# Shaping an antibody interface against a Priestia flagellar brake protein

The target is a flagellar brake protein from Priestia, or possibly a single domain of it. The binding site lies across several β-strands and an adjoining loop, where valines sit among charged and polar side chains.

Target sequence: MQRRNFFRVPLTVKAVIESEQEQQDVMEIMTKNISAGRIAGSFHHSLLFNEKDSVVVRLSLPNREGALQHLELKGEVVRITAPTSCKVGQLSIKFMDMEKQTKEMMIRYTLKRQLDLRRKGLL

The binder is an antibody Fv made of heavy chain (HC) and light chain (LC) variable domains.

Starting design: VH: QVQLVQSGAEVKKPGASVKVSCKASGYSFKLYLMHWVRQAPGQGLEWMGYILSIFSNIKYNEKFKGKATMTSDTSASTAYMELSSLRSDDTAVYYCARSNLIRLSLAYWGQGTTVTVSS VL: DIVMTQSPSTLSASVGDRVTITCKASQSVSNNLAWYQQKPGKAPKLLISDASTLQSGVPSRFSGSGSGTEFTLTISSLQPDDFATYFCQQWNSFPLTFGQGTKLEIK

Predicted complex (target, then binder):
């Protein structure tokens, strides 16, 4: 299945998620990887979301000058697995309705990060 | 239960500065927006901006850029707002208030801090 | 900036009356609107979020309606505790803006 035209790179940063549908507690995750189209990460909270839920994701990424850029991205939960006593919860969100300029920035960021990691032998 | 407790009233002269604090309890401070809202005597409410502590993400109302500086100390669960170059028309009650990230209705408010600027 | 215009500015009413306060936005705010009650010397109290969602602990005599540019707050049977100033607030776009307020006074 031809699914992705975006580079997916390892990235561990904090992100926070809130449902668009109903006011609930905000959930913090740690990302595992990111692309211009998706984010995957882990969490310790009780299950707050279901597959196909519409959410908003906030995170901060370094720009090319090294300054942090705060992003607020709409998404849809693609997969979510509750935590157990032995495993953290996991989730994947596909981004929805991203502004063109933001998508272009995300593509550049993930490409540059991929190249930097390859140069350092970490990919 | 969520509680926001602000620092006490301040009387300042024109040209001075003041730093108001807002100590939060009963929730994960870093995950929610902390807003600042002012109310001049006998006037309505003006939104000044917010801080999201987990990312140090700050949004100012353009009207207050250069006048107000918002900061936080996540380990102390405390938000701060500093007002510089005070003038008499900065006399107001300043509130902190918390919202979620999407729904920016202000469900929790501090008791307010009166700042009086007089010559 | 989205301008929120409330009417009336002052409303005189008696205990038991049904009162309605309106809030008009200069452009659509969808349902991203809240109502607050403020008594002298106190912080505002959130009554209604998302145009019509009653907040926990708020008496059921309060209700909100509307979407887009016109919104109403209704108190179905006014009680002595309800004499206060009421504000609407939008969060559809930044800066967040409040209406100028409606003072509800005892007749």
């Amino acid at each position: 299945m031809q699914r992705r035209n975006f580079f997916r790179v390892p990235l561990t940063v904090k992100a926070v998620i809130e449902s668009e549908q109903e006011q609930q507690d905000v959930m913090e995750i740690m990302t595992k990887n990111i692309s211009a189209g998706r984010i995957a990460g882990s969490f310790h909270h009780s299950l707050l979301f279901n597959e196909k839920d519409s959410v908003v994701v906030r995170l901060s990424l370094p720009n090319r000058e090294g300054a942090l850029q705060h992003l607020e991205l709409k998404g849809e939960v693609v997969r979510i697995t509750a935590p157990t006593s032995c495993k953290v919860g996991q989730l994947s969100i596909k981004f929805m309705d991203m502004e063109k300029q933001t998508k272009e920035m995300m593509i550049r960021y993930t490409l540059k990060r991929q190249l930097d990691l390859r140069r350092k032998g970490l990919l | 239960q969520v509680q926001l407790v602000q620092s006490g009233a301040e009387v300042k002269k024109p040209g001075a500065s003041v730093k108001v604090s807002c100590k939060a309890s009963g929730y994960s401070f870093k995950l929610y927006l902390m807003h600042w809202v002012r109310q001049a005597p006998g006037q309505g409410l003006e939104w000044m901006g917010y801080i999201l502590s987990i990312f140090s993400n700050i949004k100012y109302n353009e009207k207050f850029k250069g006048k107000a500086t918002m900061t936080s100390d996540t380990s102390a669960s405390t938000a701060y707002m500093e007002l510089s170059s005070l003038r008499s028309d900065d006399t107001a009650v300043y509130y902190c208030a918390r919202s979620n990230l999407i729904r920016l209705s202000l469900a929790y408010w501090g008791q307010g801090t009166t700042v009086t600027v007089s010559s | 900036d989205i301008v929120m215009t409330q009417s009336p500015s002052t409303l005189s009413a008696s205990v038991g009356d049904r009162v309605t306060i309106t809030c008009k936005a200069s452009q659509s705010v969808s349902n991203n609107l809240a109502w607050y009650q403020q008594k002298p010397g106190k912080a505002p109290k959130l009554l209604i979020s998302d145009a019509s969602t009653l907040q926990s602990g708020v008496p059921s005599r309060f209700s909100g309606s509307g979407s887009g540019t016109e919104f109403t707050l209704t108190i179905s049977s006014l009680q002595p505790d309800d004499f206060a100033t009421y504000f609407c607030q939008q969060w559809n776009s930044f800066p967040l803006t409040f209406g100028q307020g409606t003072k509800l006074e005892i007749k």

All structures and binding outcomes here come from computation rather than experiment. Numbering is sequential along each chain and follows no antibody scheme. Antibody residues carry a chain label, and residues without one belong to the target. Each round makes a change to the parent, the best design so far, and is judged against it.

## The HC loops on the strands and adjoining loop

Round 1 makes HC F55Y in CDR-H2. The parent's phenylalanine rests against a broad patch of the target: Lys14, Ala15, Val16, Arg58, Leu59 and His70. Predicted binding is greatly reduced, and the change is dropped. The variant cannot be placed reliably on the target, so its contacts are unknown. Tyrosine adds only a hydroxyl, which may find neither room nor a hydrogen-bond partner here.

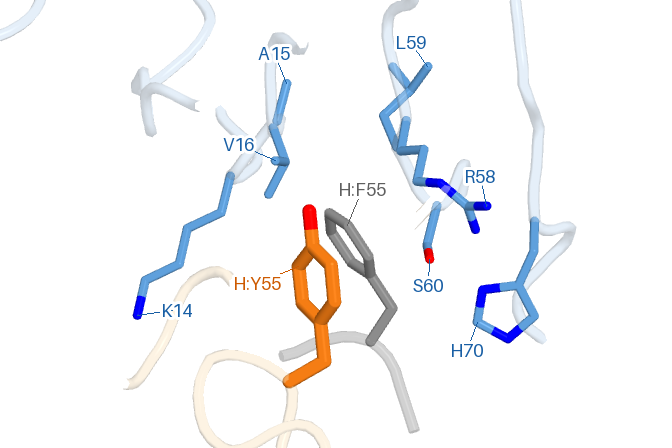
HC F55Y, with the old side chain in gray, the new one in orange and target residues, including Lys14, Val16, Arg58 and His70, in blue. Each close-up shows one of several predicted models, with close polar atoms joined by dashes; the description keeps to bonds found in a majority of the models.

In round 2 the change is HC N57R, replacing a CDR-H2 asparagine that hydrogen-bonds to target Arg58 and lies against His70. The modelled interaction gets much weaker, and the parent stays. No dependable structure emerges, but a long, positive side chain beside Arg58 could bring both crowding and repulsion.

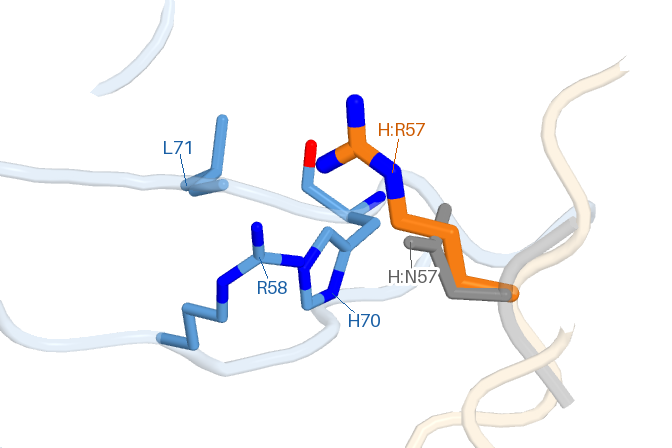
HC N57R, overlaid on the parent's pose, with target Arg58, His70 and Leu71.

Round 3 moves to CDR-H3 with HC I102Q. The isoleucine contacts target Glu18, Glu20 and Val56, while its backbone hydrogen-bonds to Glu18. This change is computed to be highly unfavorable and is discarded. With the binding geometry uncertain, one plausible reading is that glutamine's polar amide poorly covers Val56 and the carbon stems of the glutamates. Even charged residues offer nonpolar surface.

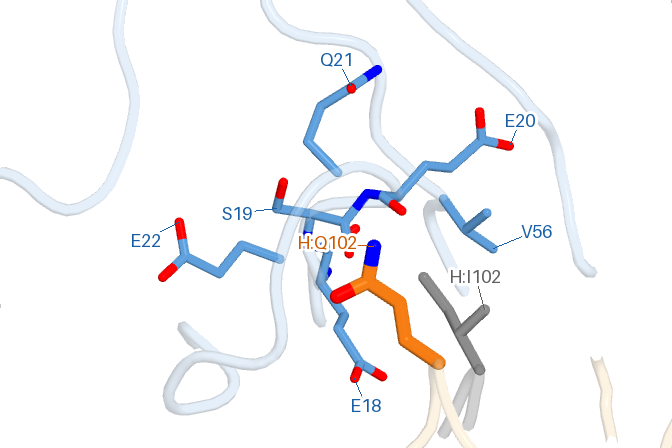
HC I102Q, overlaid on the parent's pose, near target Glu18, Glu20 and Val56.

Round 4 tests HC K30S in CDR-H1. This lysine forms a salt bridge with target Glu28 but also sits near the like charge of Lys14. The variant is expected to be a far weaker binder, so lysine remains. The new contacts cannot be established, though the result suggests that the salt bridge outweighs any repulsion from Lys14.

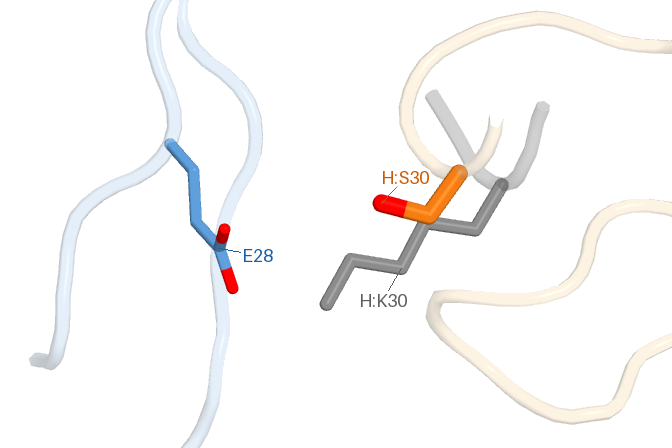
HC K30S beside target Glu28.

HC L101D, in round 5, replaces a CDR-H3 leucine that nestles against target Val16, Val26 and Arg58 and makes a backbone hydrogen bond to Glu18. The change is predicted to destabilize the complex severely and is not kept. The variant has no trustworthy placement. Aspartate could in principle pair with Arg58, but burying a charge against valines, close to acidic Glu18, probably costs more.

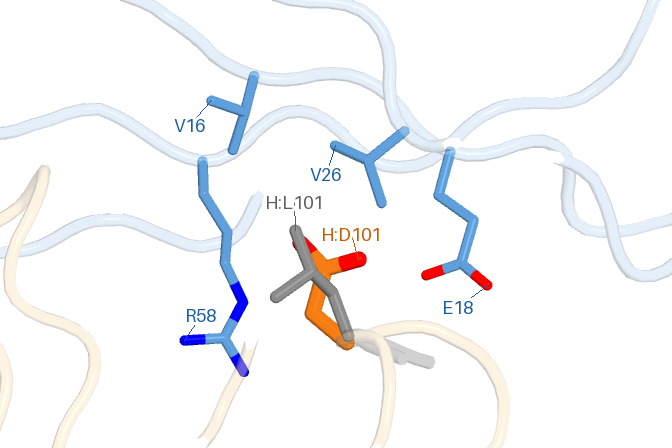
HC L101D, overlaid on the parent's pose, among target Val16, Glu18, Val26 and Arg58.

Round 6 makes HC N57E, at the asparagine that touches target Arg58 and His70. Predicted binding is reduced, though less than with arginine, and the parent stands. The model is too uncertain to show whether glutamate reaches Arg58. Since both charges fare poorly, this position may be ill suited to long, charged side chains.

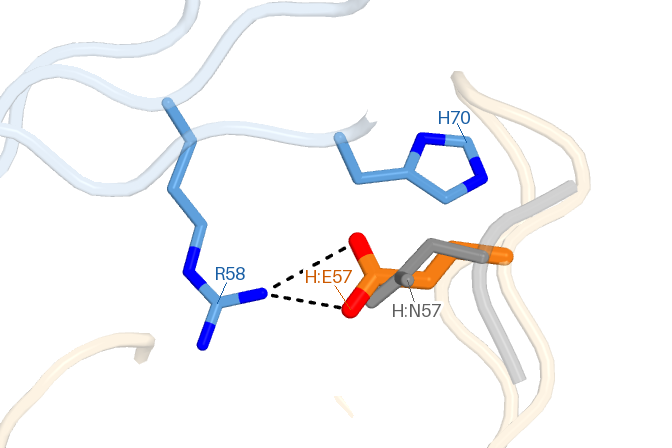
HC N57E with target Arg58 and His70.

In round 7, HC L101I swaps the leucine lying on target Val16, Val26 and Arg58 for its isomer. The modelled interaction gets far weaker, and leucine is retained. No clear binding mode remains to inspect. Isoleucine is similarly hydrophobic but branches closer to the backbone, so shape probably matters here as well as nonpolar character.

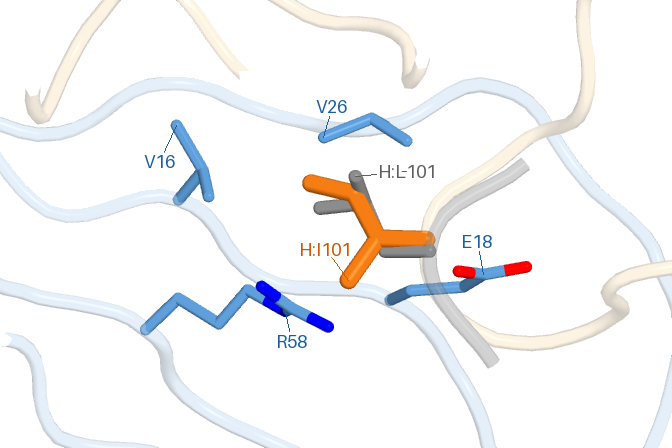
HC L101I, overlaid on the parent's pose, with target Val16, Glu18, Val26 and Arg58.

## CDR-H2 and CDR-H1 across the strand surface

Round 8 introduces HC F55M, exchanging the ring that spans the patch around target Val16, Arg58 and His70 for a flexible chain. The change is computed to be strongly unfavorable and is set aside. Methionine's contacts are unresolved, but it likely cannot reproduce the flat, rigid face of phenylalanine.

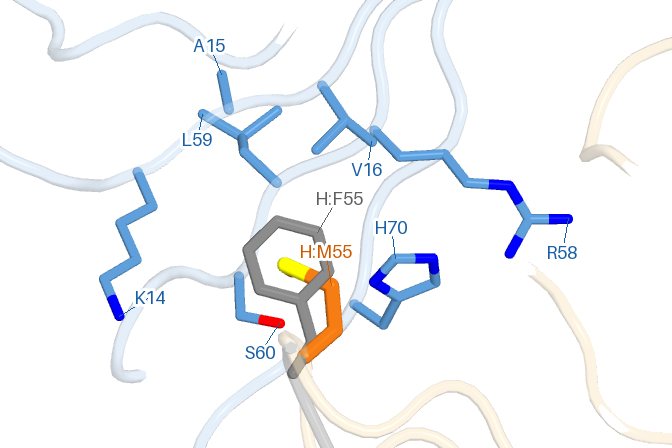
HC F55M, overlaid on the parent's pose, near target Lys14, Val16, Arg58 and His70.

Round 9 alters the same phenylalanine, on the same patch, with HC F55Q. Predicted binding is sharply reduced, leaving the parent in place. The complex cannot be modelled with confidence. Glutamine presumably gives up the ring's packing while bringing an amide that is costly to remove from water.

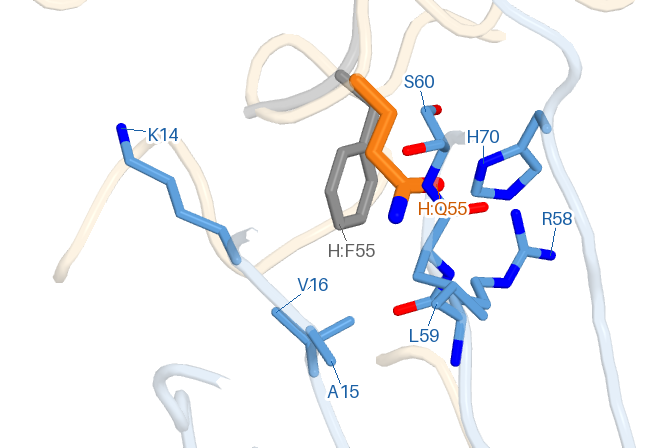
HC F55Q, overlaid on the parent's pose, near target Lys14, Val16, Arg58 and His70.

With HC K30T, round 10 replaces the lysine paired with target Glu28. This variant is expected to be a much weaker binder and is not carried forward. Its position on the target is uncertain. Threonine, like serine, is short and neutral, so both results point to a need for lysine's reach, its charge or both.

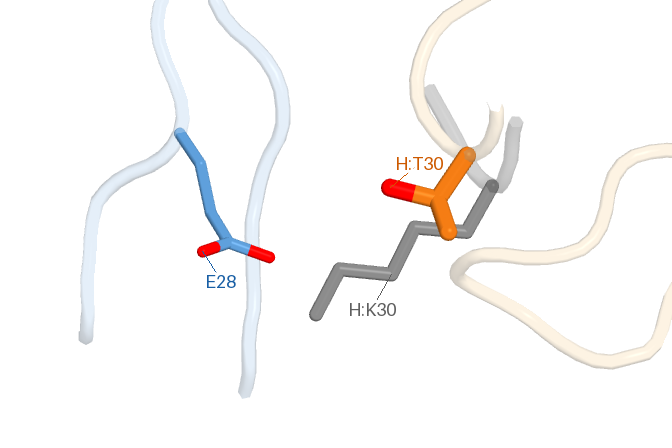
HC K30T beside target Glu28.

Round 11 makes HC Y32W, at a CDR-H1 tyrosine that leans on target Val26. The modelled interaction gets weaker, so tyrosine stays. There are no reliable new contacts to explain this, although the larger indole may fit less comfortably beside the valine.

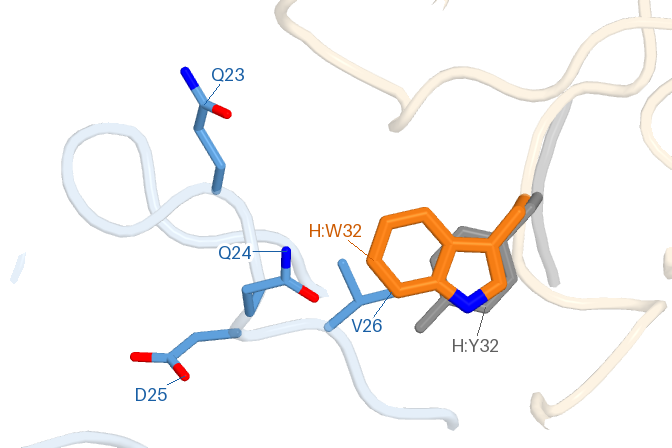
HC Y32W with target Gln23, Gln24, Asp25 and Val26.

## Around target Val16 and its neighbors

Round 12 makes HC L52W, at a CDR-H2 leucine that touches target Arg58. Predicted binding is improved, and the variant becomes the parent. Tryptophan keeps the Arg58 contact and extends to Val16. Elsewhere, HC Leu101 gains packing against Glu18, HC Phe55 loses touch with His70, and HC Asn100 gives up its hydrogen bond and packing with Glu18. A broad indole suits both an arginine side chain and a valine, and this wider coverage plausibly outweighs the losses.

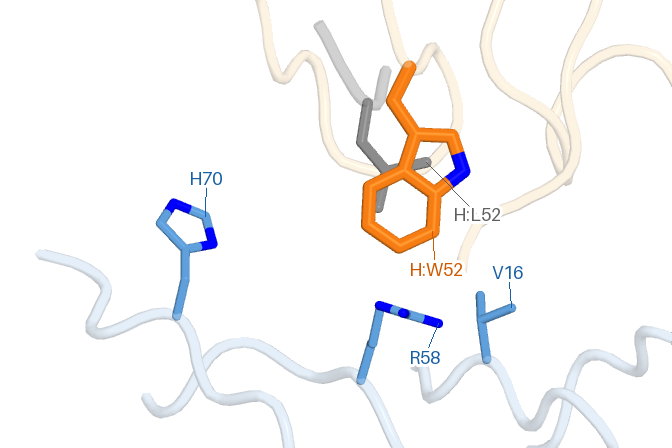
HC L52W with target Val16, Arg58 and His70.

Round 13 applies HC I54V to this new parent, whose CDR-H2 isoleucine contacts target Lys14, Val16 and Glu28. The change is predicted to destabilize the complex and is dropped. Valine still meets Val16 but no longer reaches Lys14 or Glu28. Isoleucine's extra carbon appears to let it span these neighbors.

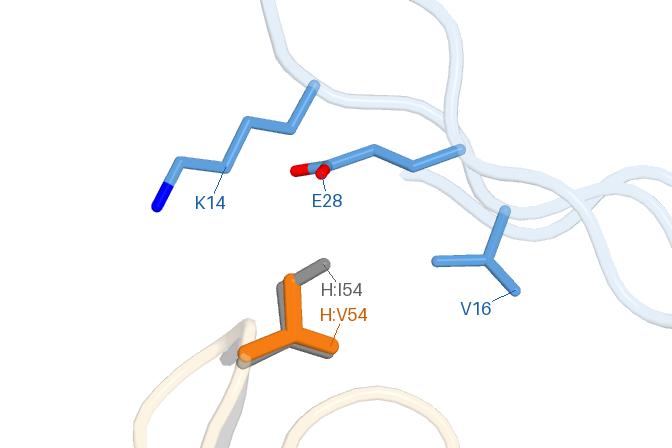
HC I54V with target Lys14, Val16 and Glu28.

In round 14, HC I54L replaces that same isoleucine between target Lys14, Val16 and Glu28. Predicted binding is greatly reduced, and isoleucine is kept. The variant yields no credible bound arrangement. Leucine preserves size yet fares worse than valine, which suggests that branching at the β-carbon, shared by valine and isoleucine, matters at this position.

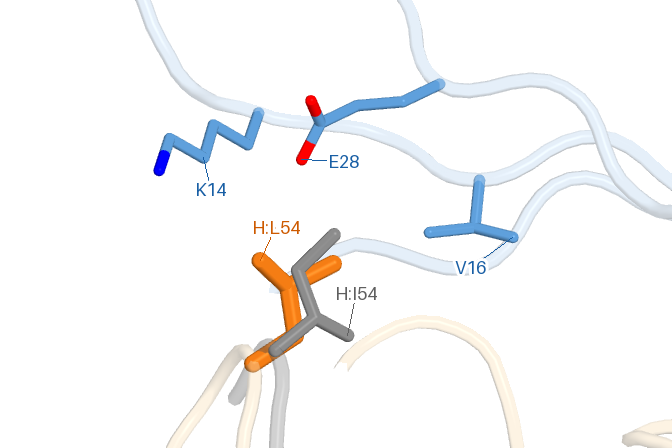
HC I54L with target Lys14, Val16 and Glu28.

Round 15 tests HC N57I. In the current parent, the asparagine only grazes target His70 and no longer hydrogen-bonds to Arg58. The modelled interaction gets much stronger, and the design carrying HC L52W + N57I becomes the parent.

Isoleucine settles against His70, and HC Trp52 and HC Phe55 now contact that histidine too. HC Asn100 regains its hydrogen bond to Glu18, while HC Leu101 loses its packing there. A compact nonpolar side chain seems to complete a cluster around the histidine ring, a role that would suit arginine or glutamate poorly. Those were tested before HC Trp52 was present, however, and whether isoleucine helps without the tryptophan is unknown.

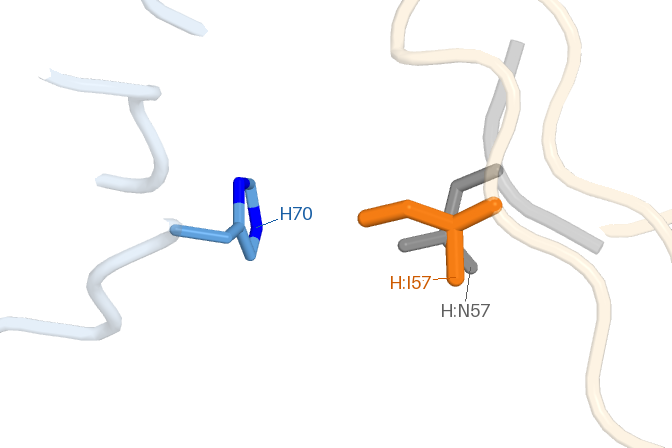
HC N57I beside target His70.

Round 16 makes HC F55L, where the phenylalanine now touches target Lys14, Val16, Arg58, Leu59, Ser60 and His70. The change is computed to be very unfavorable, and the parent holds. Leucine's placement is uncertain, but it probably covers too little of the patch. Together with tyrosine, methionine and glutamine, it suggests a close fit for an unsubstituted phenyl ring.

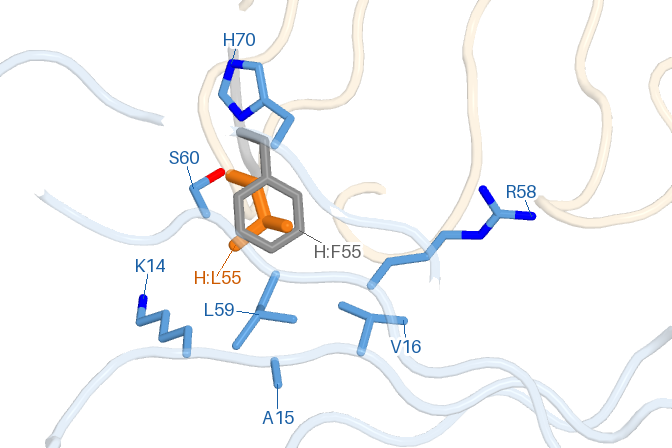
HC F55L among target Lys14, Val16, Arg58, Leu59, Ser60 and His70.

In round 17, HC L31M replaces a CDR-H1 leucine resting on target Val26 and Glu28. The variant is expected to be a weaker binder and is not adopted. Methionine keeps those contacts and adds Val16 and Met27, while HC Ile54 gains a backbone hydrogen bond to Lys14. The contacts therefore do not explain the result. Ordering a flexible side chain may carry a cost, and touching more residues does not guarantee better predicted binding.

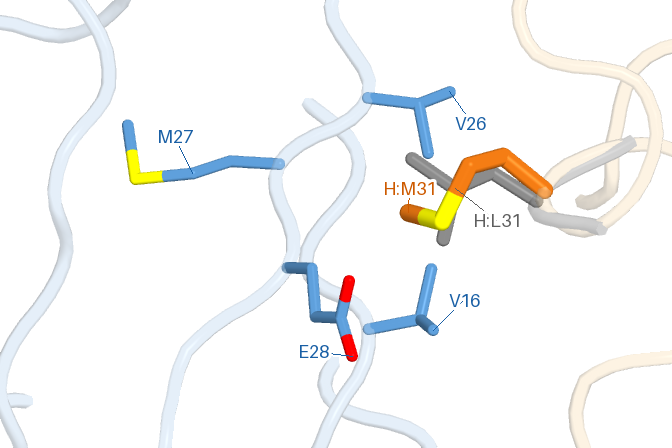
HC L31M with target Val16, Val26, Met27 and Glu28.

## The interface as a whole

The best design comes from round 15 and carries HC L52W + N57I, with the LC unchanged. It is expected to be a much stronger binder than the starting design, and its interface is modelled with confidence.

Final design: VH: QVQLVQSGAEVKKPGASVKVSCKASGYSFKLYLMHWVRQAPGQGLEWMGYIWSIFSIIKYNEKFKGKATMTSDTSASTAYMELSSLRSDDTAVYYCARSNLIRLSLAYWGQGTTVTVSS VL: DIVMTQSPSTLSASVGDRVTITCKASQSVSNNLAWYQQKPGKAPKLLISDASTLQSGVPSRFSGSGSGTEFTLTISSLQPDDFATYFCQQWNSFPLTFGQGTKLEIK

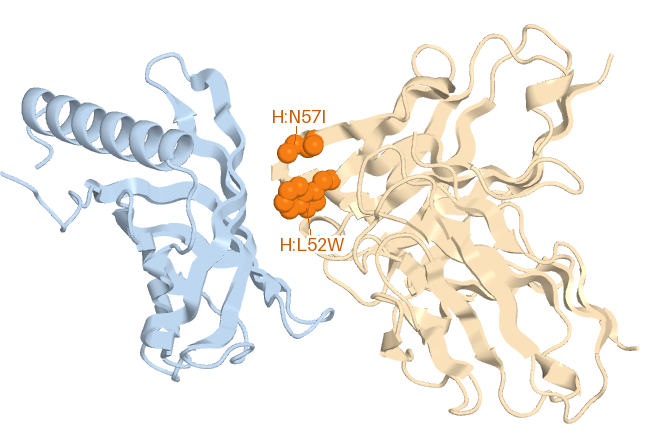
The whole final complex, with the target in pale blue, the binder in pale orange and the side chains that differ from the start as orange spheres.

The predictions favor an interface carried by the HC loops, with closely fitted nonpolar side chains over the target's strands. In CDR-H2, that means the broad ring of HC Trp52 on Val16, Arg58 and His70, the compact HC Ile57 against His70, and the plain aromatic ring of HC Phe55 across the patch from Lys14 to His70. HC Ile54 appears to need both its β-branch and its length to span Lys14, Val16 and Glu28.

In CDR-H1, they favor the long, positive HC Lys30 opposite Glu28, with HC Leu31 and HC Tyr32 on Val26. In CDR-H3, hydrophobic HC Leu101 covers Val26 and Arg58, and HC Ile102 covers Glu18, Glu20 and Val56. The backbones of both hydrogen-bond to Glu18. HC Asn100 also bonds to Glu18, and HC Arg103 to the backbone of Glu20, though neither position is varied here.

The predictions argue against short neutral residues at HC position 30, long charged ones at HC 57, and polar replacements at HC 55, 101 or 102. They also disfavor methionine at HC 31 and tryptophan at HC 32. Even seemingly conservative swaps deserve caution: phenylalanine to tyrosine at HC 55, or exchanging leucine and isoleucine at HC 54 or 101, greatly reduces predicted binding.